# Mutational analysis of a minibinder against a STAS protein

The target was the sulfate transporter/antisigma-factor antagonist STAS from Bacillota.

Target sequence: MVNRVVPTIKLYDYLIVPIQIELDDTTVEAMQEQILNEIDEKRIKGLIIDVSMVEIIDSYISYTLTETAAMAKMMGCNTVICGIQPTVALTLAQNGG

Starting binder sequence: MLEKAYKEGKEEAGLDKDKIYLVRVNVTYKDEDGNEVTDVMLGVNDGKELLEDDGFLELLEVSLKKYADKITDITVTIKEINQ

The predicted pose of the binder on its target:
């Protein structure tokens, strides 16, 4: 059974994930598993990951977030990562390619 | 505001239904101290859905609700992702 690492909010067919903890390699992998399971179980069509409380995203965390979005897309779920500070956005764009 | 910026971003990108795109949205808003701050939203979608379906615009609109009525500017840039 997948442990809940992050809070999630279902709004219609959207899943909103406010990141309230500091992510590291272990927690980001657990978060990915949690999110993908919820998308499948709840038939989510839109994923919103809010990183407004996250000041630093390293390359592994950025890659894992991008991979999560790609896997969600294969399940018919589009992803938006929001609340991104501009310096963090540069990192995500470089690693998300 | 979003819908206009989104339409302009799609026109500038020259969308191809067979390609994948990074959608970058710059959101400028007034914070609780009255200062203008810019946040970024990032999304990925294929050209076919961007050309044919408004579902992604709706997802962006939902993502903006956290800013309430504080938004002062929105810009949208859409770029092809090379594999």

All structures and binding effects described here were computed rather than measured.

## 1. Leu42Gln and Leu59Met

Together, Leu42Gln and Leu59Met were predicted to boost binding, and the double mutant replaced the starting design as the baseline. On binder strand 2, Gln42 kept the backbone hydrogen bond to target Ile81 and the packing against Ile84, but lost contact with Leu92. On binder helix 3, Met59 covered the same target patch as leucine and also reached Leu47, while binder Ser63 shifted from target Ile48 to Cys82. The flexible methionine may have fitted this largely nonpolar patch better, although neither mutation was tested alone.

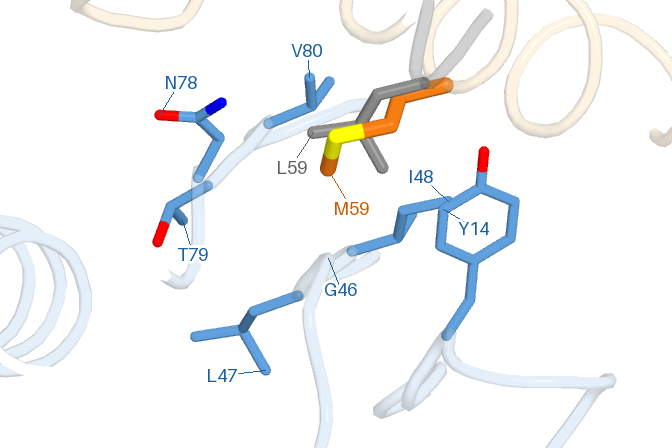
Leu59Met, with the old side chain in gray, the new one in orange and target residues including Tyr14, Leu47, Ile48 and Val80 in blue. The close-ups each come from a single predicted structure, whose polar contacts are dashed; the text counts only contacts that most of the models share.

## 2. Gln42Ile

Gln42Ile was predicted to be deleterious and was not kept. Isoleucine preserved the contacts with target Ile81 and Ile84 and added packing against Gly97, so the contacts did not explain the decline.

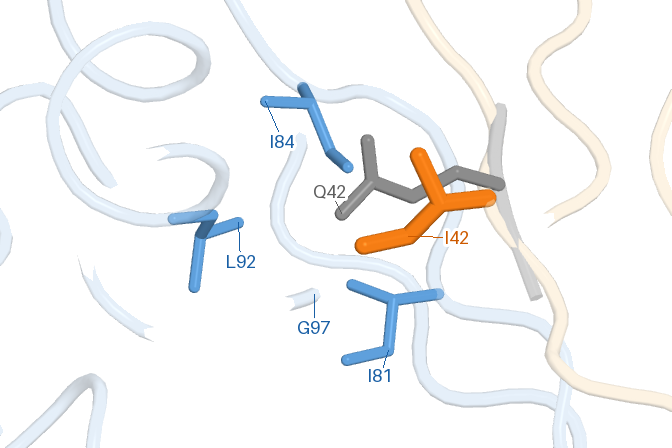
Gln42Ile beside target Ile81, Ile84, Leu92 and Gly97.

## 3. Thr38Ile

The predicted effect of Thr38Ile was neutral, leaving the baseline unchanged. Both side chains at this strand 2 position only grazed target Pro86, which probably gave the more hydrophobic isoleucine little surface to bury.

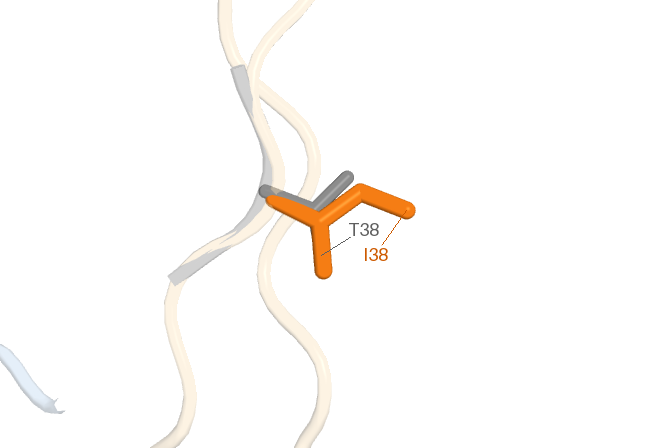
Thr38Ile, with no target residue near enough to be drawn.

## 4. Val44Arg

Val44Arg, on strand 2, was predicted to be beneficial and joined Gln42 and Met59 in the baseline. Valine had made only marginal contact with target Asn78, Thr79, Gly96 and Gly97, whereas arginine formed a hydrogen bond to the Gly96 backbone. A long side chain ending in hydrogen-bond donors plausibly suited the backbone carbonyl of this target loop.

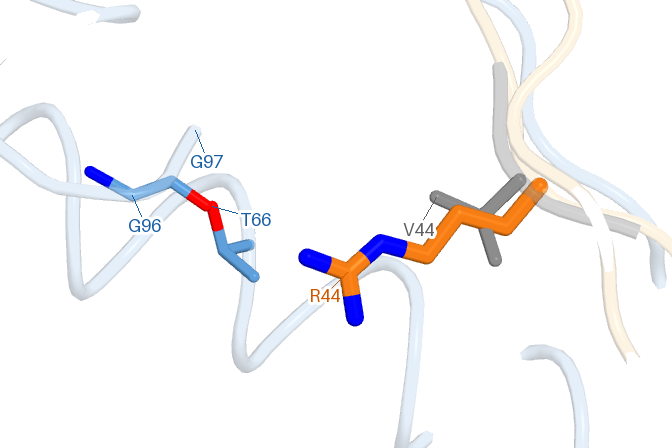
Val44Arg near target Thr66, Gly96 and Gly97.

## 5. Thr38Ile and Arg44Pro

Combining Thr38Ile with Arg44Pro was predicted to diminish binding sharply, and both were discarded. Neither new residue maintained contact with the target, so the hydrogen bond to target Gly96 and the light touch on Pro86 disappeared. Proline lacks a backbone NH and can distort a strand, but this trial did not separate the two mutations.

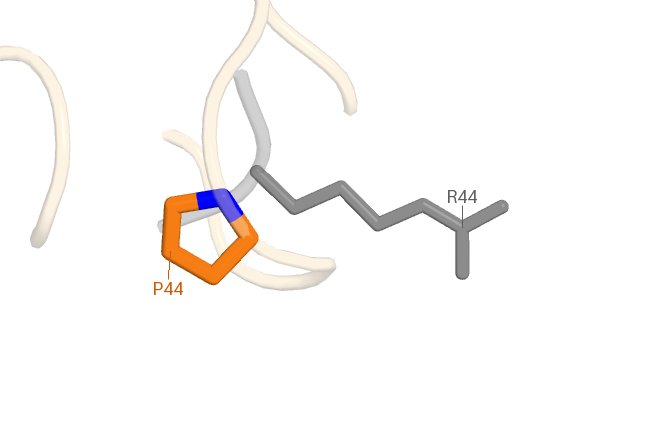
Arg44Pro, with the old binder superimposed on the new pose and no target residue near enough to be drawn.

## 6. Glu49Gln and Tyr67Phe

The pair Glu49Gln and Tyr67Phe was predicted to be strongly deleterious and was rejected. On binder helix 2, Glu49 had formed a salt bridge with target Lys73 and a hydrogen bond to Asn78. Glutamine hydrogen-bonded to both but could not pair with the lysine's charge. On helix 3, Phe67 lost the tyrosine's faint contact with target Gly83. The missing salt bridge seemed the likelier cause, although removal of the tyrosine hydroxyl could also have mattered.

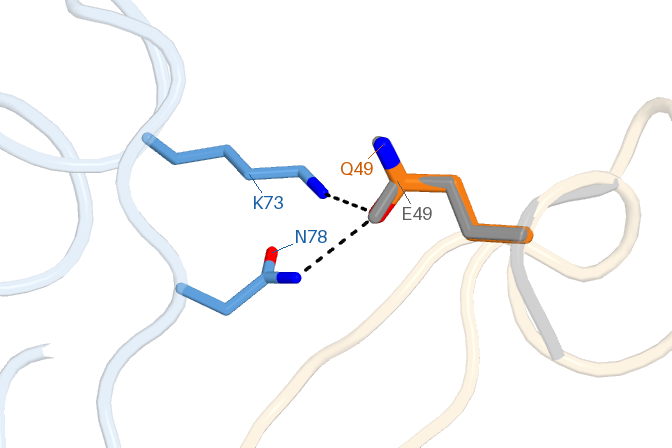
Glu49Gln with target Lys73 and Asn78.

## 7. Thr38Ile

On the baseline containing Arg44, Thr38Ile was again predicted to be neutral and was not adopted. As before, threonine and isoleucine each merely brushed target Pro86, consistent with a position at the rim of the interface.

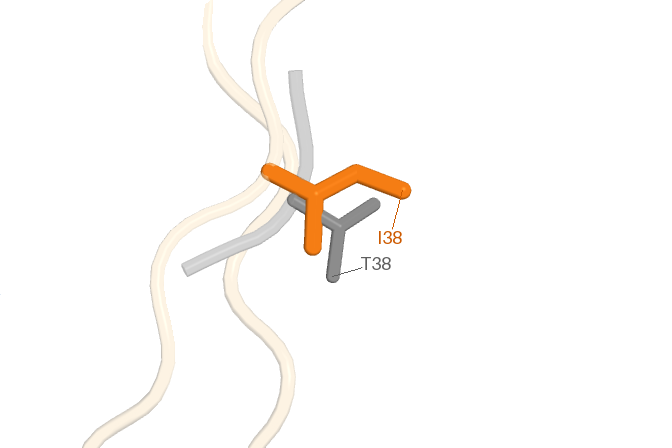
Thr38Ile, with no target residue within drawing distance.

## 8. Phe56Tyr

Phe56Tyr was predicted to diminish binding, so phenylalanine stayed at this helix 3 position. Both rings rested against target Asn78 and Val80, but in the mutant, binder Met59 lost contact with target Leu47. Accommodating the added hydroxyl may have disturbed the neighboring packing.

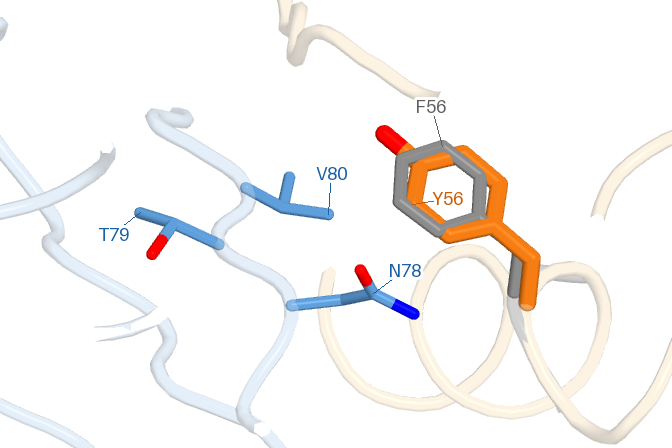
Phe56Tyr beside target Asn78, Thr79 and Val80.

## 9. Arg44Pro

By itself, Arg44Pro had a neutral predicted effect, and the baseline retained arginine. Proline gave up the hydrogen bond to target Gly96 and only skimmed Ala69 and Thr79. That bond therefore appeared dispensable and was at best a partial explanation for the gain in trial 4. The large loss in trial 5 apparently required both mutations, for reasons the contacts did not reveal.

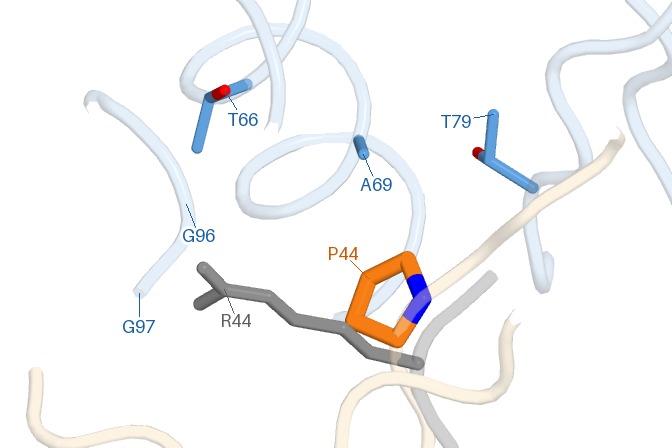
Arg44Pro among target Thr66, Ala69, Thr79, Gly96 and Gly97.

## 10. Asn45Asp and Leu60Glu

Introduced together, Asn45Asp and Leu60Glu were predicted to diminish binding greatly and were dropped. Asp45, on binder strand 2, lost the asparagine's hydrogen bond to target Lys73 and formed no salt bridge in its place. Glu60, on binder helix 3, retained little of the leucine's packing against target Val80. An added contact between binder Met59 and target Ile48 did not compensate. Placing a carboxylate beside a hydrophobic valine was probably costly, but the individual contributions were unresolved.

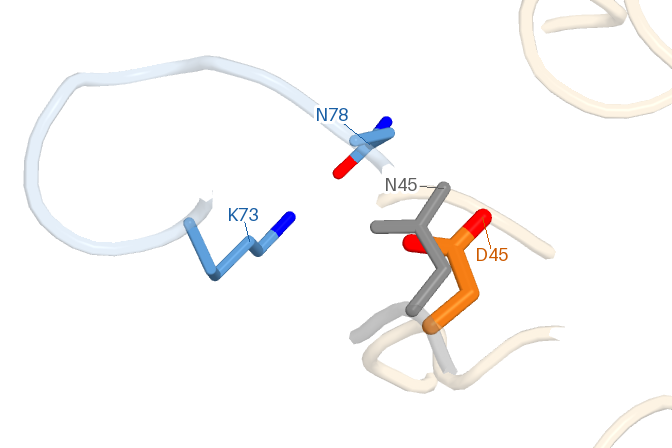
Asn45Asp with target Lys73 and Asn78.

## 11. Gln42Trp and Arg44Asn

A strongly deleterious effect was predicted for Gln42Trp with Arg44Asn, and the baseline stood. In that baseline, binder Gln42 and Arg44 hydrogen-bonded to the backbone of target Gly97 and Gly96, respectively. The mutant lost both bonds, although Trp42 gained packing against target Leu92 and Asn44 bonded to the backbone of target Thr79. Release of the glycine loop or the bulk of tryptophan may have outweighed these additions.

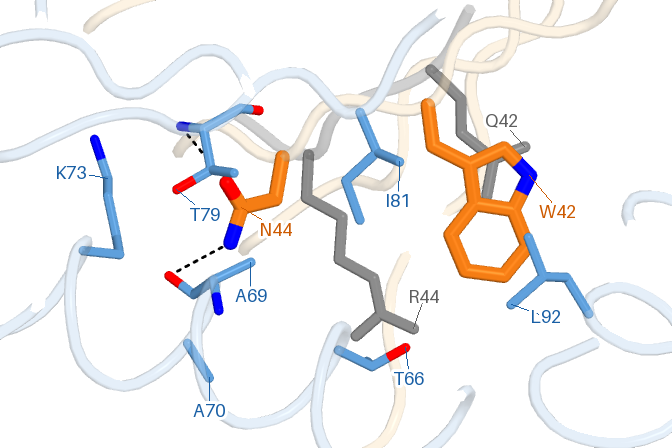
Gln42Trp and Arg44Asn with target residues including Lys73, Thr79, Ile81 and Leu92.

## 12. Ser63Ala

Ser63Ala, on helix 3, was predicted to diminish binding markedly and was not retained. Alanine lay against target Ile48 instead of Cys82. Farther away, binder Arg44 lost its hydrogen bond to target Gly96, and binder Asp46 lost its salt bridge with target Lys73. These distant losses suggested that removing the hydroxyl altered how the whole binder was seated.

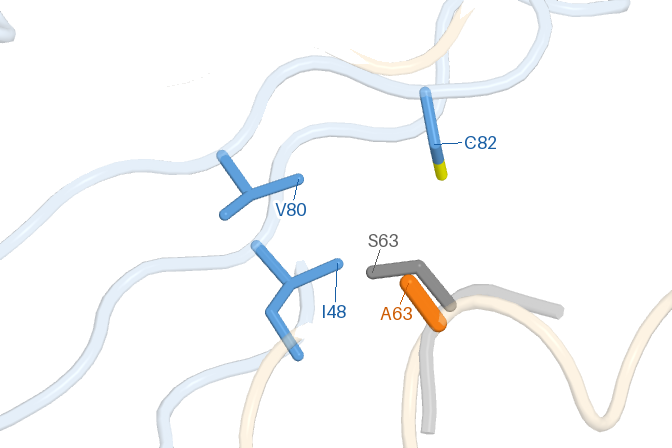
Ser63Ala near target Ile48, Val80 and Cys82.

## 13. Met41Ile

Met41Ile was predicted to be neutral, and methionine remained. Either residue at this strand 2 position packed against target Cys82, and in the mutant binder Met59 also reached target Ile48. The site appeared to accept both linear and branched hydrophobic side chains.

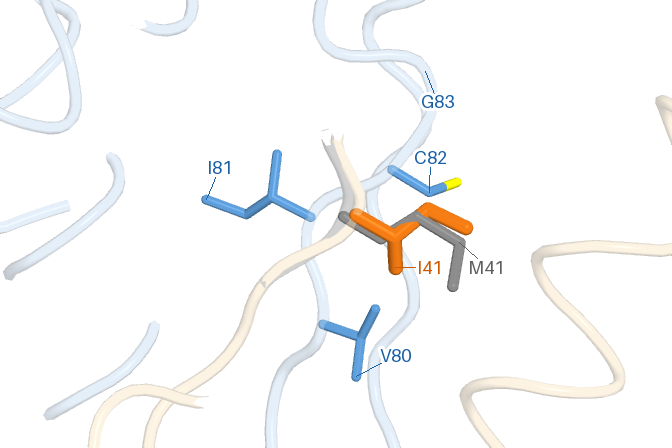
Met41Ile alongside target Val80, Ile81, Cys82 and Gly83.

## 14. Gln42Thr and Met59Tyr

The double mutation Gln42Thr and Met59Tyr was predicted to be highly deleterious and was set aside. The complex could not be modelled reliably, leaving the new contacts unknown. Threonine may have been too short to reproduce the glutamine's bond to target Gly97, or a rigid ring may not have fitted where methionine lay among target Tyr14, Leu47 and Val80.

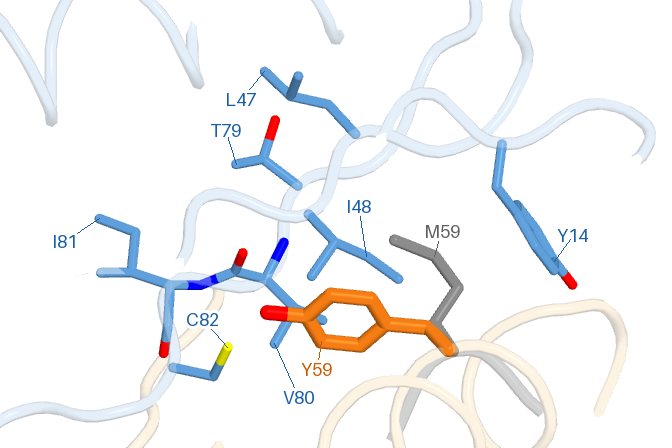
Met59Tyr, with the variant superimposed on the earlier pose near target residues including Tyr14, Leu47, Ile48 and Val80.

## 15. Glu58Met

Binding was predicted to diminish steeply with Glu58Met, which was rejected. On binder helix 3, Glu58 had both packed against and hydrogen-bonded to target Tyr14, whereas methionine scarcely reached it. A carboxylate is a good acceptor for a tyrosine hydroxyl, and a nonpolar chain of similar length apparently could not substitute.

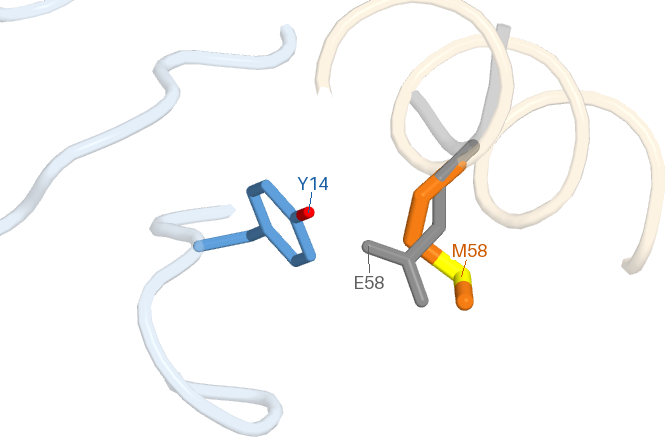
Glu58Met beside target Tyr14.

## 16. Asn45Arg and Ser63Asn

Asn45Arg combined with Ser63Asn was predicted to be severely deleterious, and neither was carried forward. No dependable binding geometry emerged. Arginine could have been repelled by target Lys73, the former hydrogen-bond partner of binder Asn45, while asparagine could have been too large for the serine's place against target Cys82.

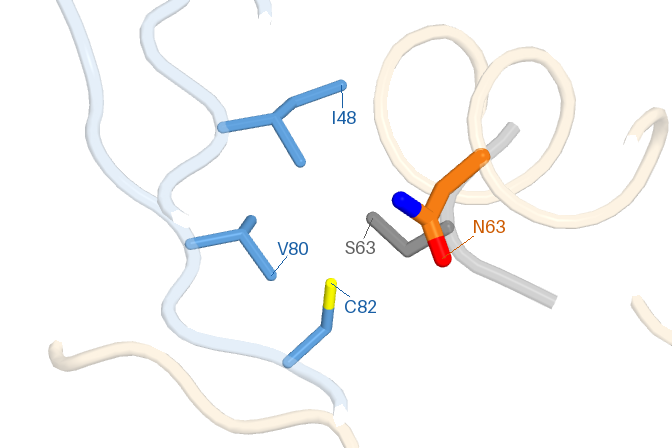
Ser63Asn with target Ile48, Val80 and Cys82.

## 17. Asp39Pro

Asp39Pro was predicted to diminish binding substantially, leaving the baseline in place. Aspartate had only loosely approached target Gly83, Ile84 and Gln85, and proline kept just a faint contact with Ile84. Such small differences hardly explained the loss. Proline may instead have strained strand 2 next to binder Val40, whose backbone paired with target Ile84.

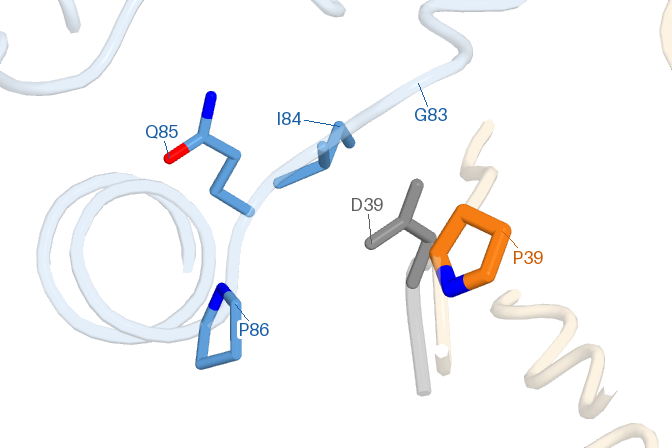
Asp39Pro near target Gly83, Ile84, Gln85 and Pro86.

## 18. Phe56Ser and Ser63Leu

The prediction for Phe56Ser with Ser63Leu was strongly deleterious, and the variant was discarded. Its placement on the target was uncertain. Serine removed the ring that had covered target Asn78 and Val80, and leucine added bulk near target Cys82. Either change might have unseated binder helix 3.

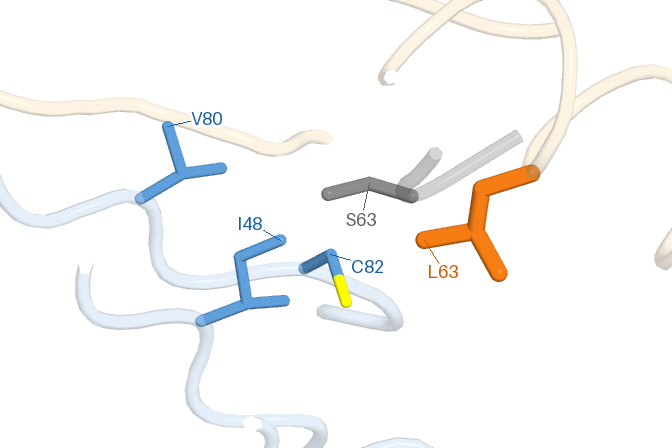
Ser63Leu, with the variant overlaid on the earlier pose beside target Ile48, Val80 and Cys82.

## 19. Phe56Thr and Met59Arg

Jointly, Phe56Thr and Met59Arg were predicted to diminish binding drastically and were not adopted. No trustworthy model of the complex was obtained. Both original residues had packed around target Asn78 and Val80, so the pair plausibly left a gap while bringing a charge into a largely nonpolar patch.

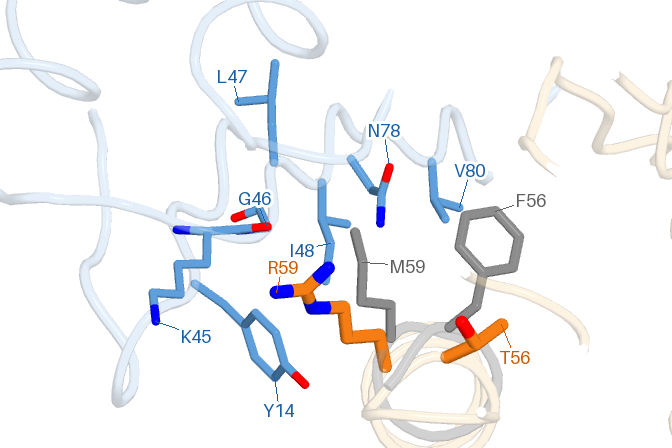
Met59Arg and Phe56Thr, with the variant overlaid on the earlier pose near target residues including Tyr14, Lys45, Asn78 and Val80.

## Best design and interface preferences

The best design was the baseline established in trial 4. It carried Leu42Gln, Val44Arg and Leu59Met, had a confidently modelled interface and was predicted to bind better than the starting design.

Final binder sequence: MLEKAYKEGKEEAGLDKDKIYLVRVNVTYKDEDGNEVTDVMQGRNDGKELLEDDGFLEMLEVSLKKYADKITDITVTIKEINQ

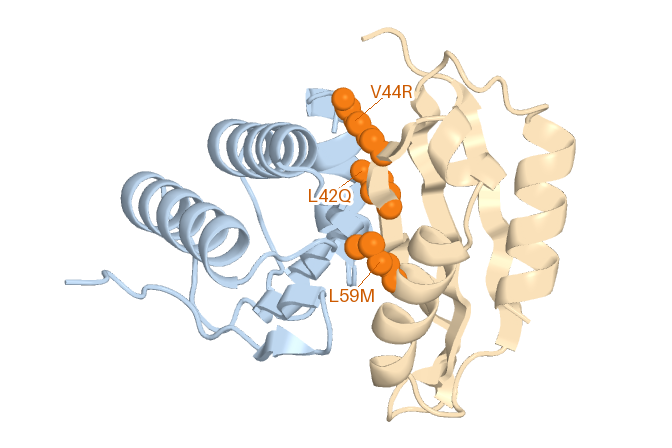
The final complex, with the target in pale blue, the binder in pale orange and side chains that differ from the start as orange spheres.

The predictions favored a binder that paired strand 2 with the target backbone, joining binder Val40 and Gln42 to target Ile84 and Ile81. Along this strand, position 41 accepted methionine or isoleucine, and position 42 favored glutamine over isoleucine. Arginine surpassed valine at position 44, although proline did about as well while Thr38 was retained. Nearby, the favored arrangement surrounded target Lys73 with the polar Asn45 and acidic Asp46 and Glu49 of the binder.

On helix 3, the predictions favored hydrophobic Phe56, Met59, Leu60 and Val62 over the target sheet around Tyr14, Ile48 and Val80. They also favored glutamate at binder position 58, facing target Tyr14, and serine at position 63, facing target Cys82.

Individually disfavored binder residues were proline at 39, isoleucine at 42, tyrosine at 56, methionine at 58 and alanine at 63. Paired mutations argued less directly against adding charge at 45, 59 or 60, removing it at 49, shrinking 56, or enlarging 42, 59 or 63.